# Reshaping a minibinder for a HutD-family protein

The target is a HutD-family protein from Alphaproteobacteria.

Target sequence: MRILRAADYRVMPWKNGGGETTEIAAFPDGAGLDAFDWRVSMARVATDGPFSLFPGIDRTLSLLEGEALTLSFEGRSSVVIAAATPPYAFPGDVAVSGLLTDGSVVDLNVMTRRGRWRHHVQRVTLENPHPLPRLGDLMLVIAAQDGVAVTGDAGTETLMARDTAIVDEKAVHLAADGPAVVYTVDLWRL

Starting binder: SEEDFAEFLESMRERLEYILEMYEEAAKEGDEEAAEYLQDYIEILLEIMAEAMEEAEEEAEAQNQ

This is the structural model for those sequences.
């Protein structure tokens, strides 16, 4: 497994000052927003507004920090994303706006190019030890807080908050001292 | 390609077998909590496989029409 440290992520403030995007990983490495096959990022959303359209992209959002983000779609009921809401999947090429109900939020955003890649995102509350099989060709394990131990074939690594383990082993074991949450992102090439 | 899809399904079958082995071991040891998450992971993998198979069948039918 390979460890990505949160201090090393690329941070991209938005032109309008309403937030920022932090890129965790993308494939191919260094791909821009019009060329990625998959992309995992976080966004701090400080203002209401429309989401960018991503032609041919499927996406899943989760709330990492803050009270709630409401997704407003044309012609259908709104969806409220809170911390307890399971990761929410929707097409990245339909019109949607984000509405803040109580302050800014940080979301986790997973995007895959429809027809080339697929993803599945889980929010996992750890039981110690937690056996975690890799479901995809590749699995990302993102710590929600400090002190998540990830044990793979080569040994144990400790994740601090927002650090990521990239897993290509068949399985890992997770452990933490006390209540802990991780997000798993499984990615399949089609 | 059909070859890439066949490789996808074979790799998914291999992962499913590995998780089933993990599930059986947890059940033998009486680790009910681990057995429950492993069952959930099995269900997720089966759903991903089923959806991918449906999409491939629809695509193949469209190409033959």

All structures and effects on binding described here are computed, and none has been measured.

## 1. What do E33K, L38V and I48P do to the starting design?

All three positions lie in the binder's second helix. Glu33 sits near the target's like-charged Glu127, Leu38 packs against target Pro131 and Pro133, and Ile48 against target Arg118 and Trp188.

Predicted affinity decreases sharply, and the starting design remains the current lead. The variant cannot be placed reliably on the target. Proline is the likeliest cause, since it breaks a helix's backbone hydrogen bonding, though its effect is not isolated.

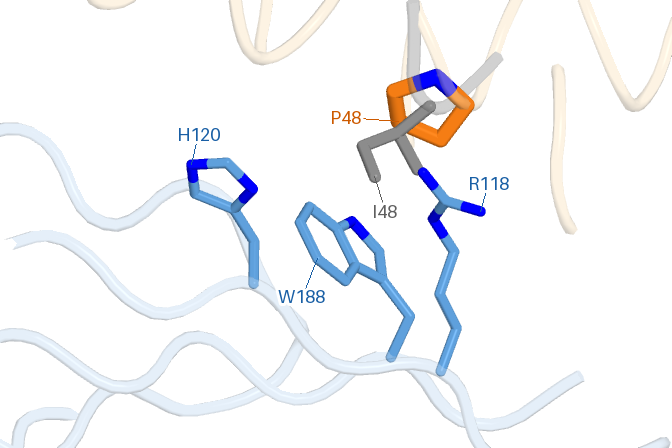
I48P near target Arg118, His120 and Trp188, with the old side chain in gray, the new one in orange and target residues in blue. The close-ups each come from a single predicted structure, whose polar contacts are dashed; the description keeps to bonds found in a majority of the models.

## 2. How does the binder respond to S11R, Y41N, I44L and A52V?

Ser11, in the first helix, only grazes target Asp137. In the second, Tyr41 packs against target Gln122, Leu132 and Pro133 and hydrogen-bonds to His130. Ile44 touches target His120, Gln122 and Leu135, while Ala52 just reaches Arg118.

The variant comes out ahead in the prediction and becomes the current lead, with all four substitutions. Arg11 forms a salt bridge with target Asp137 and a hydrogen bond to the Arg189 backbone. Asn41 hydrogen-bonds to target Gln122 and touches Leu135, Leu44 keeps His120 and Leu135, and Val52 reaches Leu190. Binder Tyr37 gains target Val124 and Leu132, perhaps using room vacated by Tyr41. Arginine's reach and charge plausibly help, but the credit is shared.

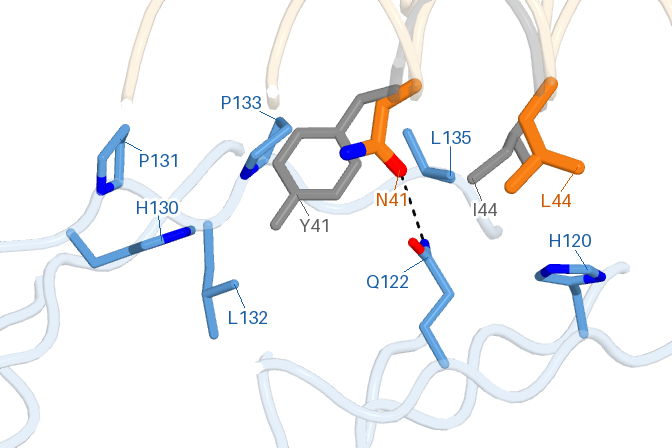
Y41N and I44L with target His120, Gln122, Leu135 and the stretch from His130 to Pro133.

## 3. What follows from A6R, F8L and L38H?

Ala6 has no lasting contact with the target. Phe8, also in the first helix, rests on target Trp188 and Leu190, and Leu38 on Pro131 and Pro133.

Predicted affinity increases, so all three substitutions carry forward into the current lead. Arg6 stays clear of the target, Leu8 keeps the phenylalanine's partners, and His38 retains only Pro133. Binder Asp4 and Phe5 now reach target Leu190, and binder Arg15 hydrogen-bonds to the backbone of target Lys170. The smaller leucine may let the first helix settle closer.

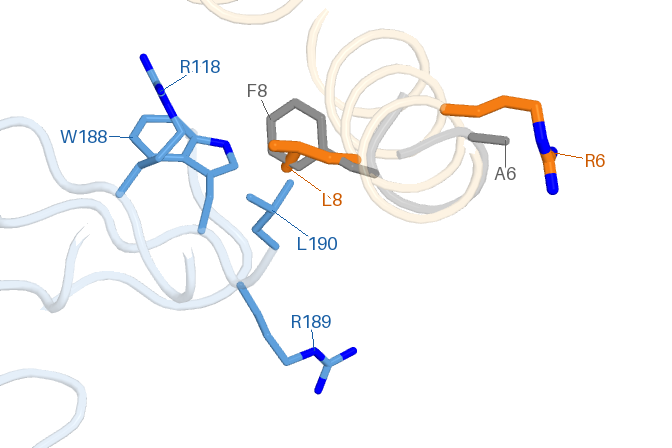
F8L and A6R with target Arg118, Trp188, Arg189 and Leu190.

## 4. Where do D4S, I19M, E33S and E51S take the design?

Asp4 touches target Leu190, and Ile19 packs against Pro133 and Leu135. In the current lead, Glu33 hydrogen-bonds to the target's Glu127–Asn128 loop and touches His130, while Glu51 forms a salt bridge with Arg118.

The predicted effect is strongly negative. Ser4, Met19 and Ser33 hold no consistent contacts, and Ser51 only brushes target Arg118. Serine is short and uncharged, so it probably cannot replace either glutamate.

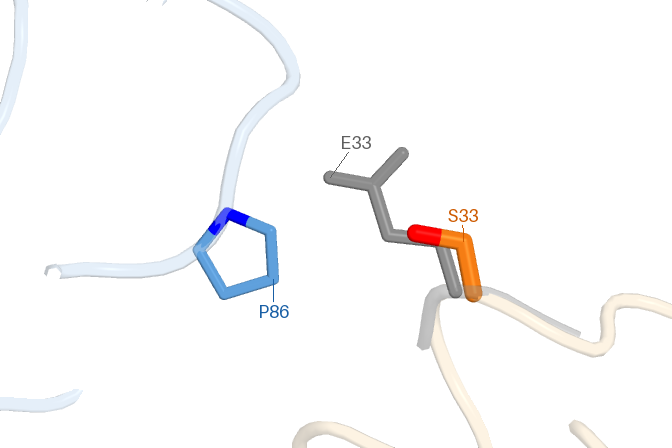
E33S near target Pro86, with the earlier binder superimposed on the variant.

## 5. What happens with R15K, E33L and L44Q?

Arg15 hydrogen-bonds to the backbone of target Arg134 and Lys170, despite their positive side chains. Glu33 holds the target's Glu127–Asn128 loop, and Leu44 packs against His120 and Gln122.

This variant falls far behind in the prediction. Lys15 loses the backbone bonds but remains near the like charge of target Arg134. Leu33 hardly reaches target Asn128, and Gln44 trades packing for a hydrogen bond to His120. Arginine's branched, hydrogen-bonding tip may matter more at position 15 than charge alone.

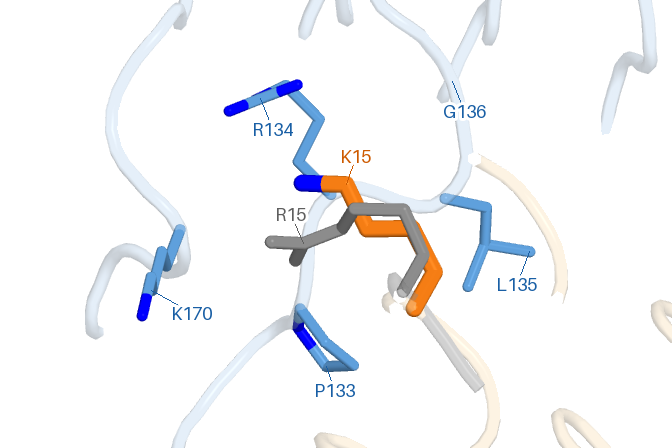
R15K with target Pro133, Arg134, Leu135, Gly136 and Lys170.

## 6. How do R11Q, I19M and H38Q affect the complex?

Arg11 pairs with target Asp137 and bonds to the Arg189 backbone. Ile19 and His38, from different helices, both touch target Pro133, and Ile19 also meets Leu135.

The set is predicted to destabilize the complex severely, and no dependable binding arrangement emerges. Glutamine cannot form arginine's salt bridge, which is one plausible cause, though the changes around target Pro133 could also contribute.

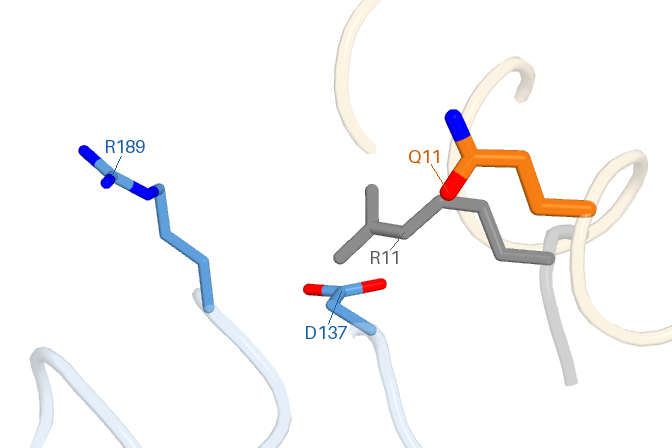
R11Q with target Asp137 and Arg189.

## 7. What comes of N41S, L44M, L45F and E55L?

Along the second helix, Asn41 hydrogen-bonds to target Gln122 and touches Leu135, and Leu44 rests on His120 and Gln122. Leu45 skims target Trp188, and Glu55 forms a salt bridge with Arg118.

Predicted affinity decreases by a wide margin. Phe45 gains packing against target Leu135 and Trp188, but Ser41 and Met44 both lose Gln122, and Leu55 gives up the salt bridge. Binder Asp4 and Phe5 also leave target Leu190. The added hydrophobic bulk apparently cannot make up for these losses.

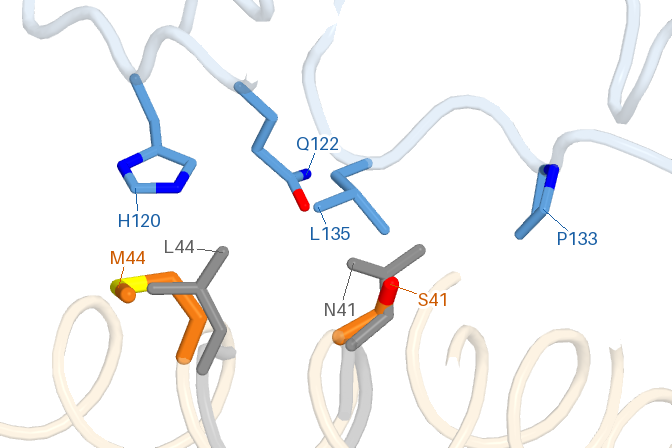
L44M and N41S with target His120, Gln122, Pro133 and Leu135.

## 8. What is the effect of F5L, M12F, Y18M and Y37L?

In the first helix, Phe5 touches target Leu190, Met12 touches Trp188 and Tyr18 touches Lys170. In the second, Tyr37 spreads across target Val124, His130, Leu132 and Pro133.

The design comes out behind in the prediction. Phe12 and Met18 keep their partners, but Leu5 loses contact and Leu37 only skims target Leu126, Pro131 and Leu132. Leucine probably covers too little of the surfaces that the rings occupied.

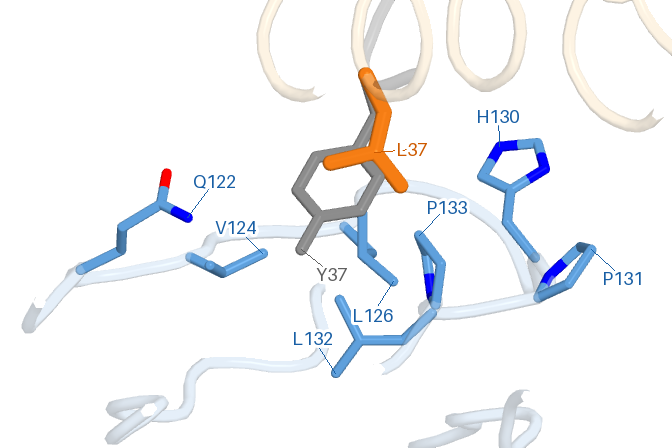
Y37L with target Gln122, Val124, Leu126 and the stretch from His130 to Pro133.

## 9. What do F5Y, I19V and A34G bring?

Phe5 lies against target Leu190, Ile19 against Pro133 and Leu135, and Ala34 against His130.

Predicted affinity is essentially unchanged, and the current lead stays. Tyr5 keeps target Leu190, Val19 keeps Pro133, and Gly34 draws away from His130. Binder Leu45 picks up target Leu135, and binder Glu33 gains a hydrogen bond to His130, which may offset the lost packing.

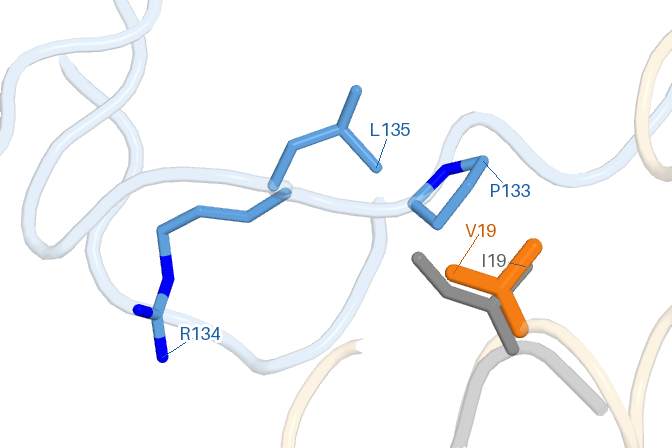
I19V with target Pro133, Arg134 and Leu135.

## 10. How does the design fare with R15Q, E33K and L44P?

Arg15 bonds to the backbone of target Arg134 and Lys170, Glu33 to the Glu127–Asn128 loop, and Leu44 rests on His120 and Gln122.

The predicted effect is heavily negative, leaving the binder's position uncertain. Proline probably distorts the second helix, while the other substitutions alter hydrogen-bonding side chains on both helices. Any of them could contribute.

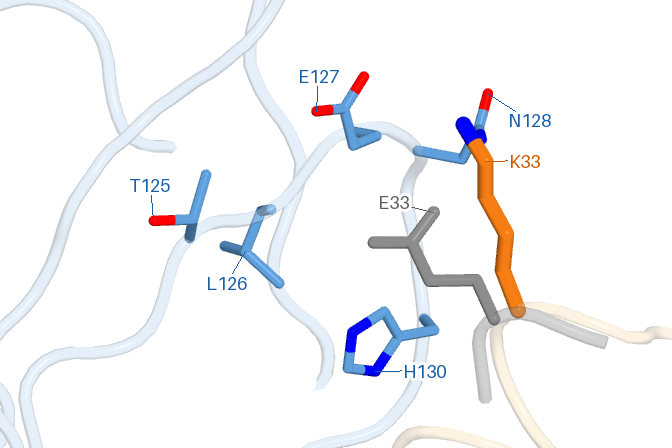
E33K superimposed on the earlier complex, with target Thr125, Leu126, Glu127, Asn128 and His130.

## 11. What changes with R11F, E33Y and A34G?

Arg11 holds target Asp137 and the Arg189 backbone. Glu33 and Ala34 both touch target His130, with Glu33 also bonding to the neighboring loop.

Predicted affinity decreases, and the binder docks differently. Phe11 now lies on target His130, Pro131 and Pro133. Tyr33 hydrogen-bonds to target Asp58 and packs against Ala89, Phe90 and Pro91, while Gly34 is out of contact. Since A34G is tolerated in trial 9, replacing the charged residues more likely explains the move.

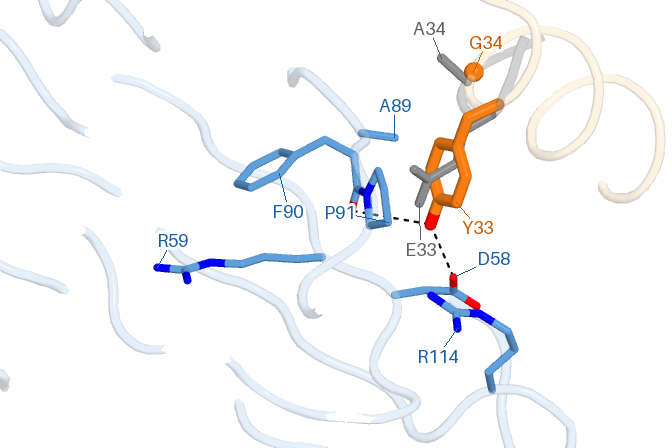
E33Y and A34G, with the earlier binder superimposed, near target Asp58, Arg59, Ala89, Phe90, Pro91 and Arg114.

## 12. What results from L8F, E33D, H38Y and I48L?

Leu8 packs against target Trp188 and Leu190, and Glu33 bonds to the Glu127–Asn128 loop. His38 touches target Pro133, and Ile48 touches His120 and Trp188.

These substitutions are predicted to destabilize the complex. Tyr38 adds hydrogen bonds to target His130 and the Pro131 backbone, and Leu48 swaps His120 for Arg118. Asp33 keeps its charge but seems too short to hold the loop. Phe8 keeps its partners, yet binder Asp4 and Phe5 lose target Leu190, reversing their gain in trial 3 and suggesting that leucine fits better here.

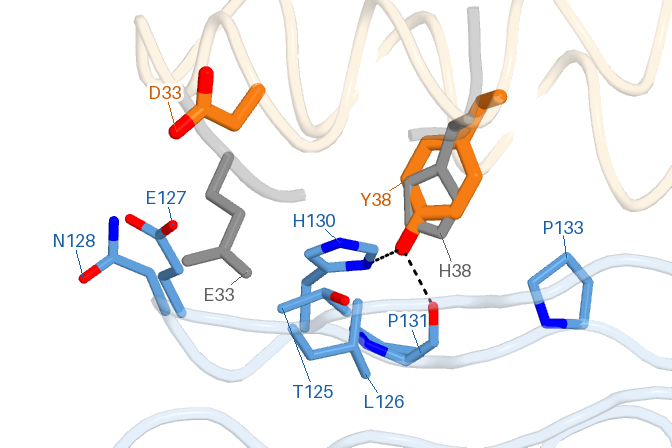
E33D and H38Y with target Thr125 to Asn128, His130, Pro131 and Pro133.

## 13. How do R11I, M12K and L44R play out?

Arg11 forms the salt bridge to target Asp137, Met12 lies on Trp188, and Leu44 on His120 and Gln122.

The variant lands far behind in the prediction, with no trustworthy placement on the target. It removes the charge that pairs with target Asp137 and adds charges at positions used for packing, where shedding their surrounding water is probably costly.

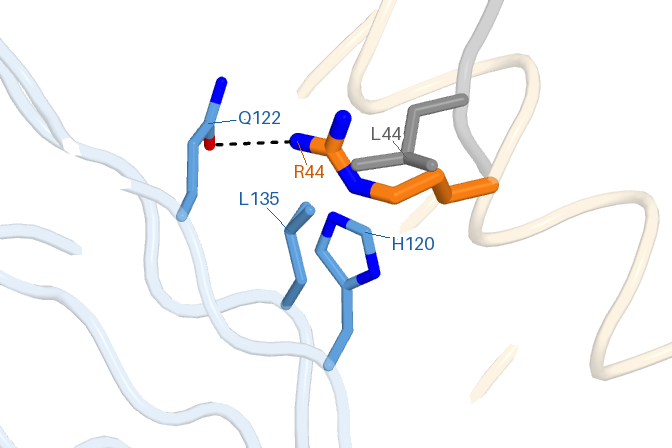
L44R with target His120, Gln122 and Leu135.

## 14. What do L8E, R11L, M22W and A34N do?

Leu8 rests on target Trp188 and Leu190, and Arg11 pairs with Asp137. Met22, further along the first helix, touches target Pro131, Pro133 and Ala171, while Ala34 touches His130.

Predicted affinity decreases steeply. Trp22 keeps the methionine's partners and Asn34 adds a hydrogen bond to target His130, but Glu8 only grazes Arg189 and Leu11 loses contact. Binder Asp4, Phe5 and Met12 also lose their packing, so the damage probably centers on the start of the first helix.

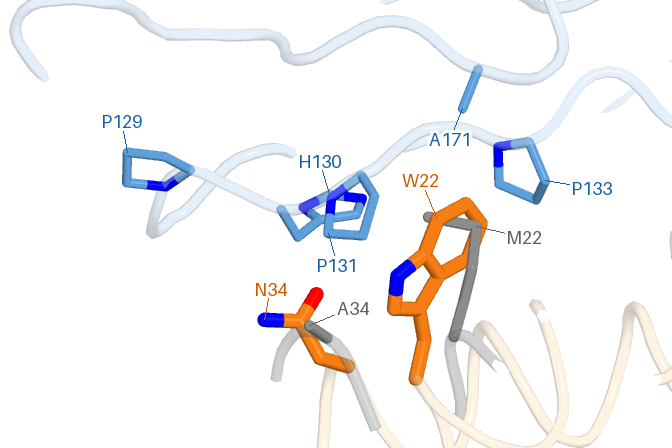
M22W and A34N with target Pro129, His130, Pro131, Pro133 and Ala171.

## 15. How does the interface take R13Q, M22L, E32T and A34G?

Arg13 and Glu32 have no persistent target contacts. Met22 packs against target Pro131, Pro133 and Ala171, and Ala34 against His130.

The prediction puts this variant about level with the current lead, which is retained. Gln13 and Thr32 remain off the interface, Leu22 keeps the prolines, and Gly34 only brushes target His130. Hydrogen bonds from binder Asp31 and Glu33 to that histidine may compensate for the reduced packing.

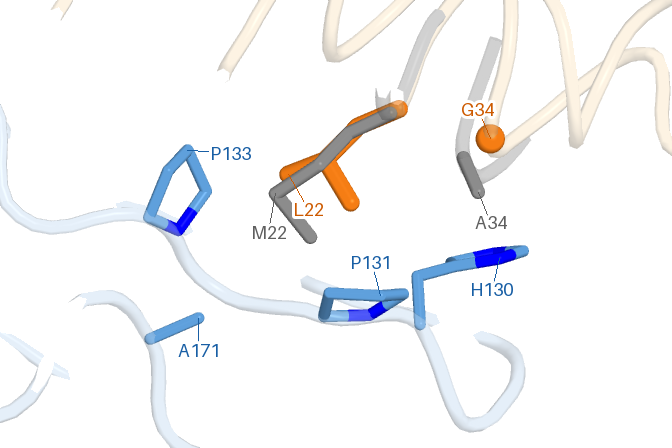
M22L and A34G with target His130, Pro131, Pro133 and Ala171.

## 16. What happens after R11E, I19L and L45Q?

Arg11 pairs with target Asp137, Ile19 packs against Pro133 and Leu135, and Leu45 lightly touches Trp188.

The predicted effect is strongly negative, and the binder shifts. Leu19 keeps its partners and Gln45 makes only glancing contact, but Glu11 places a negative charge beside target Asp137. That repulsion may displace the first helix, where Arg15 loses its bonds to the target backbone.

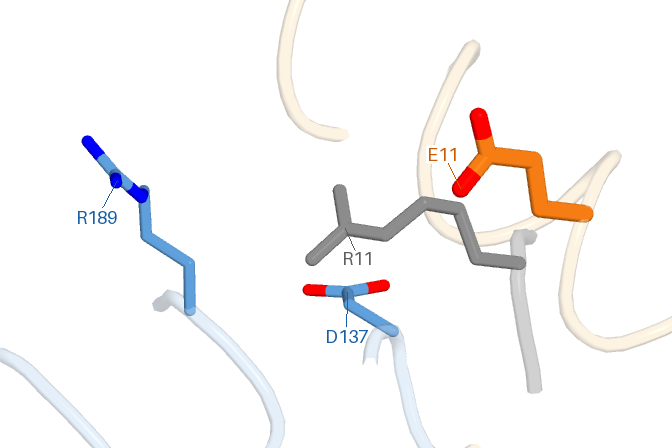
R11E with target Asp137 and Arg189.

## 17. Where do R11W, R15W and Y37W leave the binder?

Arg11 engages target Asp137 and Arg189, and Arg15 the backbone of Arg134 and Lys170. Tyr37 covers target Val124, His130, Leu132 and Pro133.

The substitutions are predicted to destabilize the complex greatly, and how the variant would dock is unclear. Tryptophan cannot reproduce arginine's charge or its spread of hydrogen bonds, and the large rings may also crowd the interface.

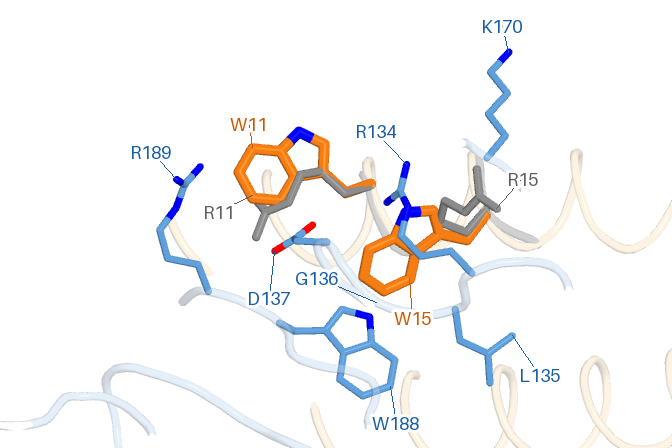
R15W and R11W superimposed on the earlier complex, with target Arg134 to Asp137, Lys170, Trp188 and Arg189.

## 18. What is the result of D4W, M12Y and I19Y?

Along the first helix, Asp4 touches target Leu190, Met12 touches Trp188, and Ile19 sits against Pro133 and Leu135.

Predicted affinity decreases markedly, and the modelling finds no convincing arrangement. All three replacements are bulky aromatics. Phenylalanine at position 12 keeps its contact in trial 8, so crowding at position 19 or 4 seems more likely, though no contacts are available to confirm it.

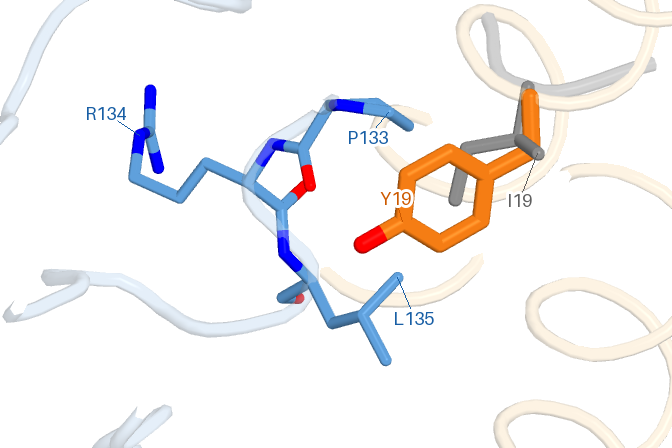
I19Y superimposed on the earlier complex, with target Pro133, Arg134 and Leu135.

## What this target wants from a binder

The best design overall comes from trial 3 and carries A6R, F8L, S11R, L38H, Y41N, I44L and A52V. It comes out ahead of the starting design in the prediction, with a confidently modelled interface.

Final binder: SEEDFRELLERMRERLEYILEMYEEAAKEGDEEAAEYHQDNIELLLEIMAEVMEEAEEEAEAQNQ

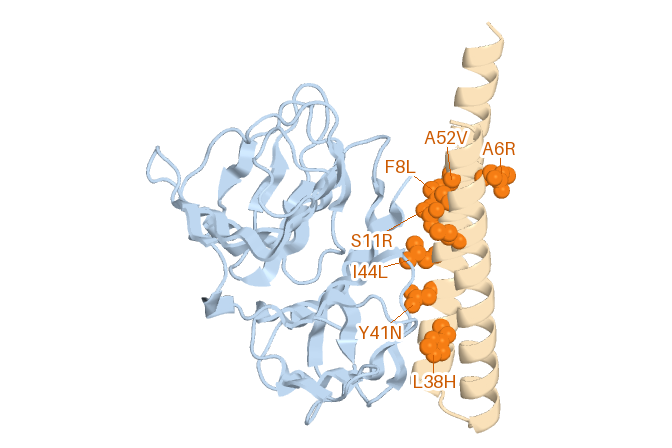
The final complex, with the target in pale blue, the binder in pale orange and side chains that differ from the start as orange spheres.

Because substitutions came in groups, each position's preference is an inference. On the binder's first helix, the predictions favor Arg11 for target Asp137 and Arg15 for the backbone of Arg134 and Lys170. They favor an aromatic ring at position 5 with Leu8 and Met12 over target Trp188 and Leu190, a compact branched side chain at 19 against Pro133, and methionine or leucine at 22.

On the second helix, they favor Glu33 for the target's Glu127–Asn128 loop, Tyr37 across Val124 and His130, and Asn41 for Gln122. Leu44 and Ile48 supply packing around target His120, while Glu51 and Glu55 pair with Arg118. Binder positions 13, 32 and 34 appear more forgiving.

The predictions disfavor replacing Arg11, Arg15 or Glu33, even where the replacement keeps the charge. They also argue against proline within the helices, charges at packing positions 8, 12 and 44, and several bulky aromatics added at once.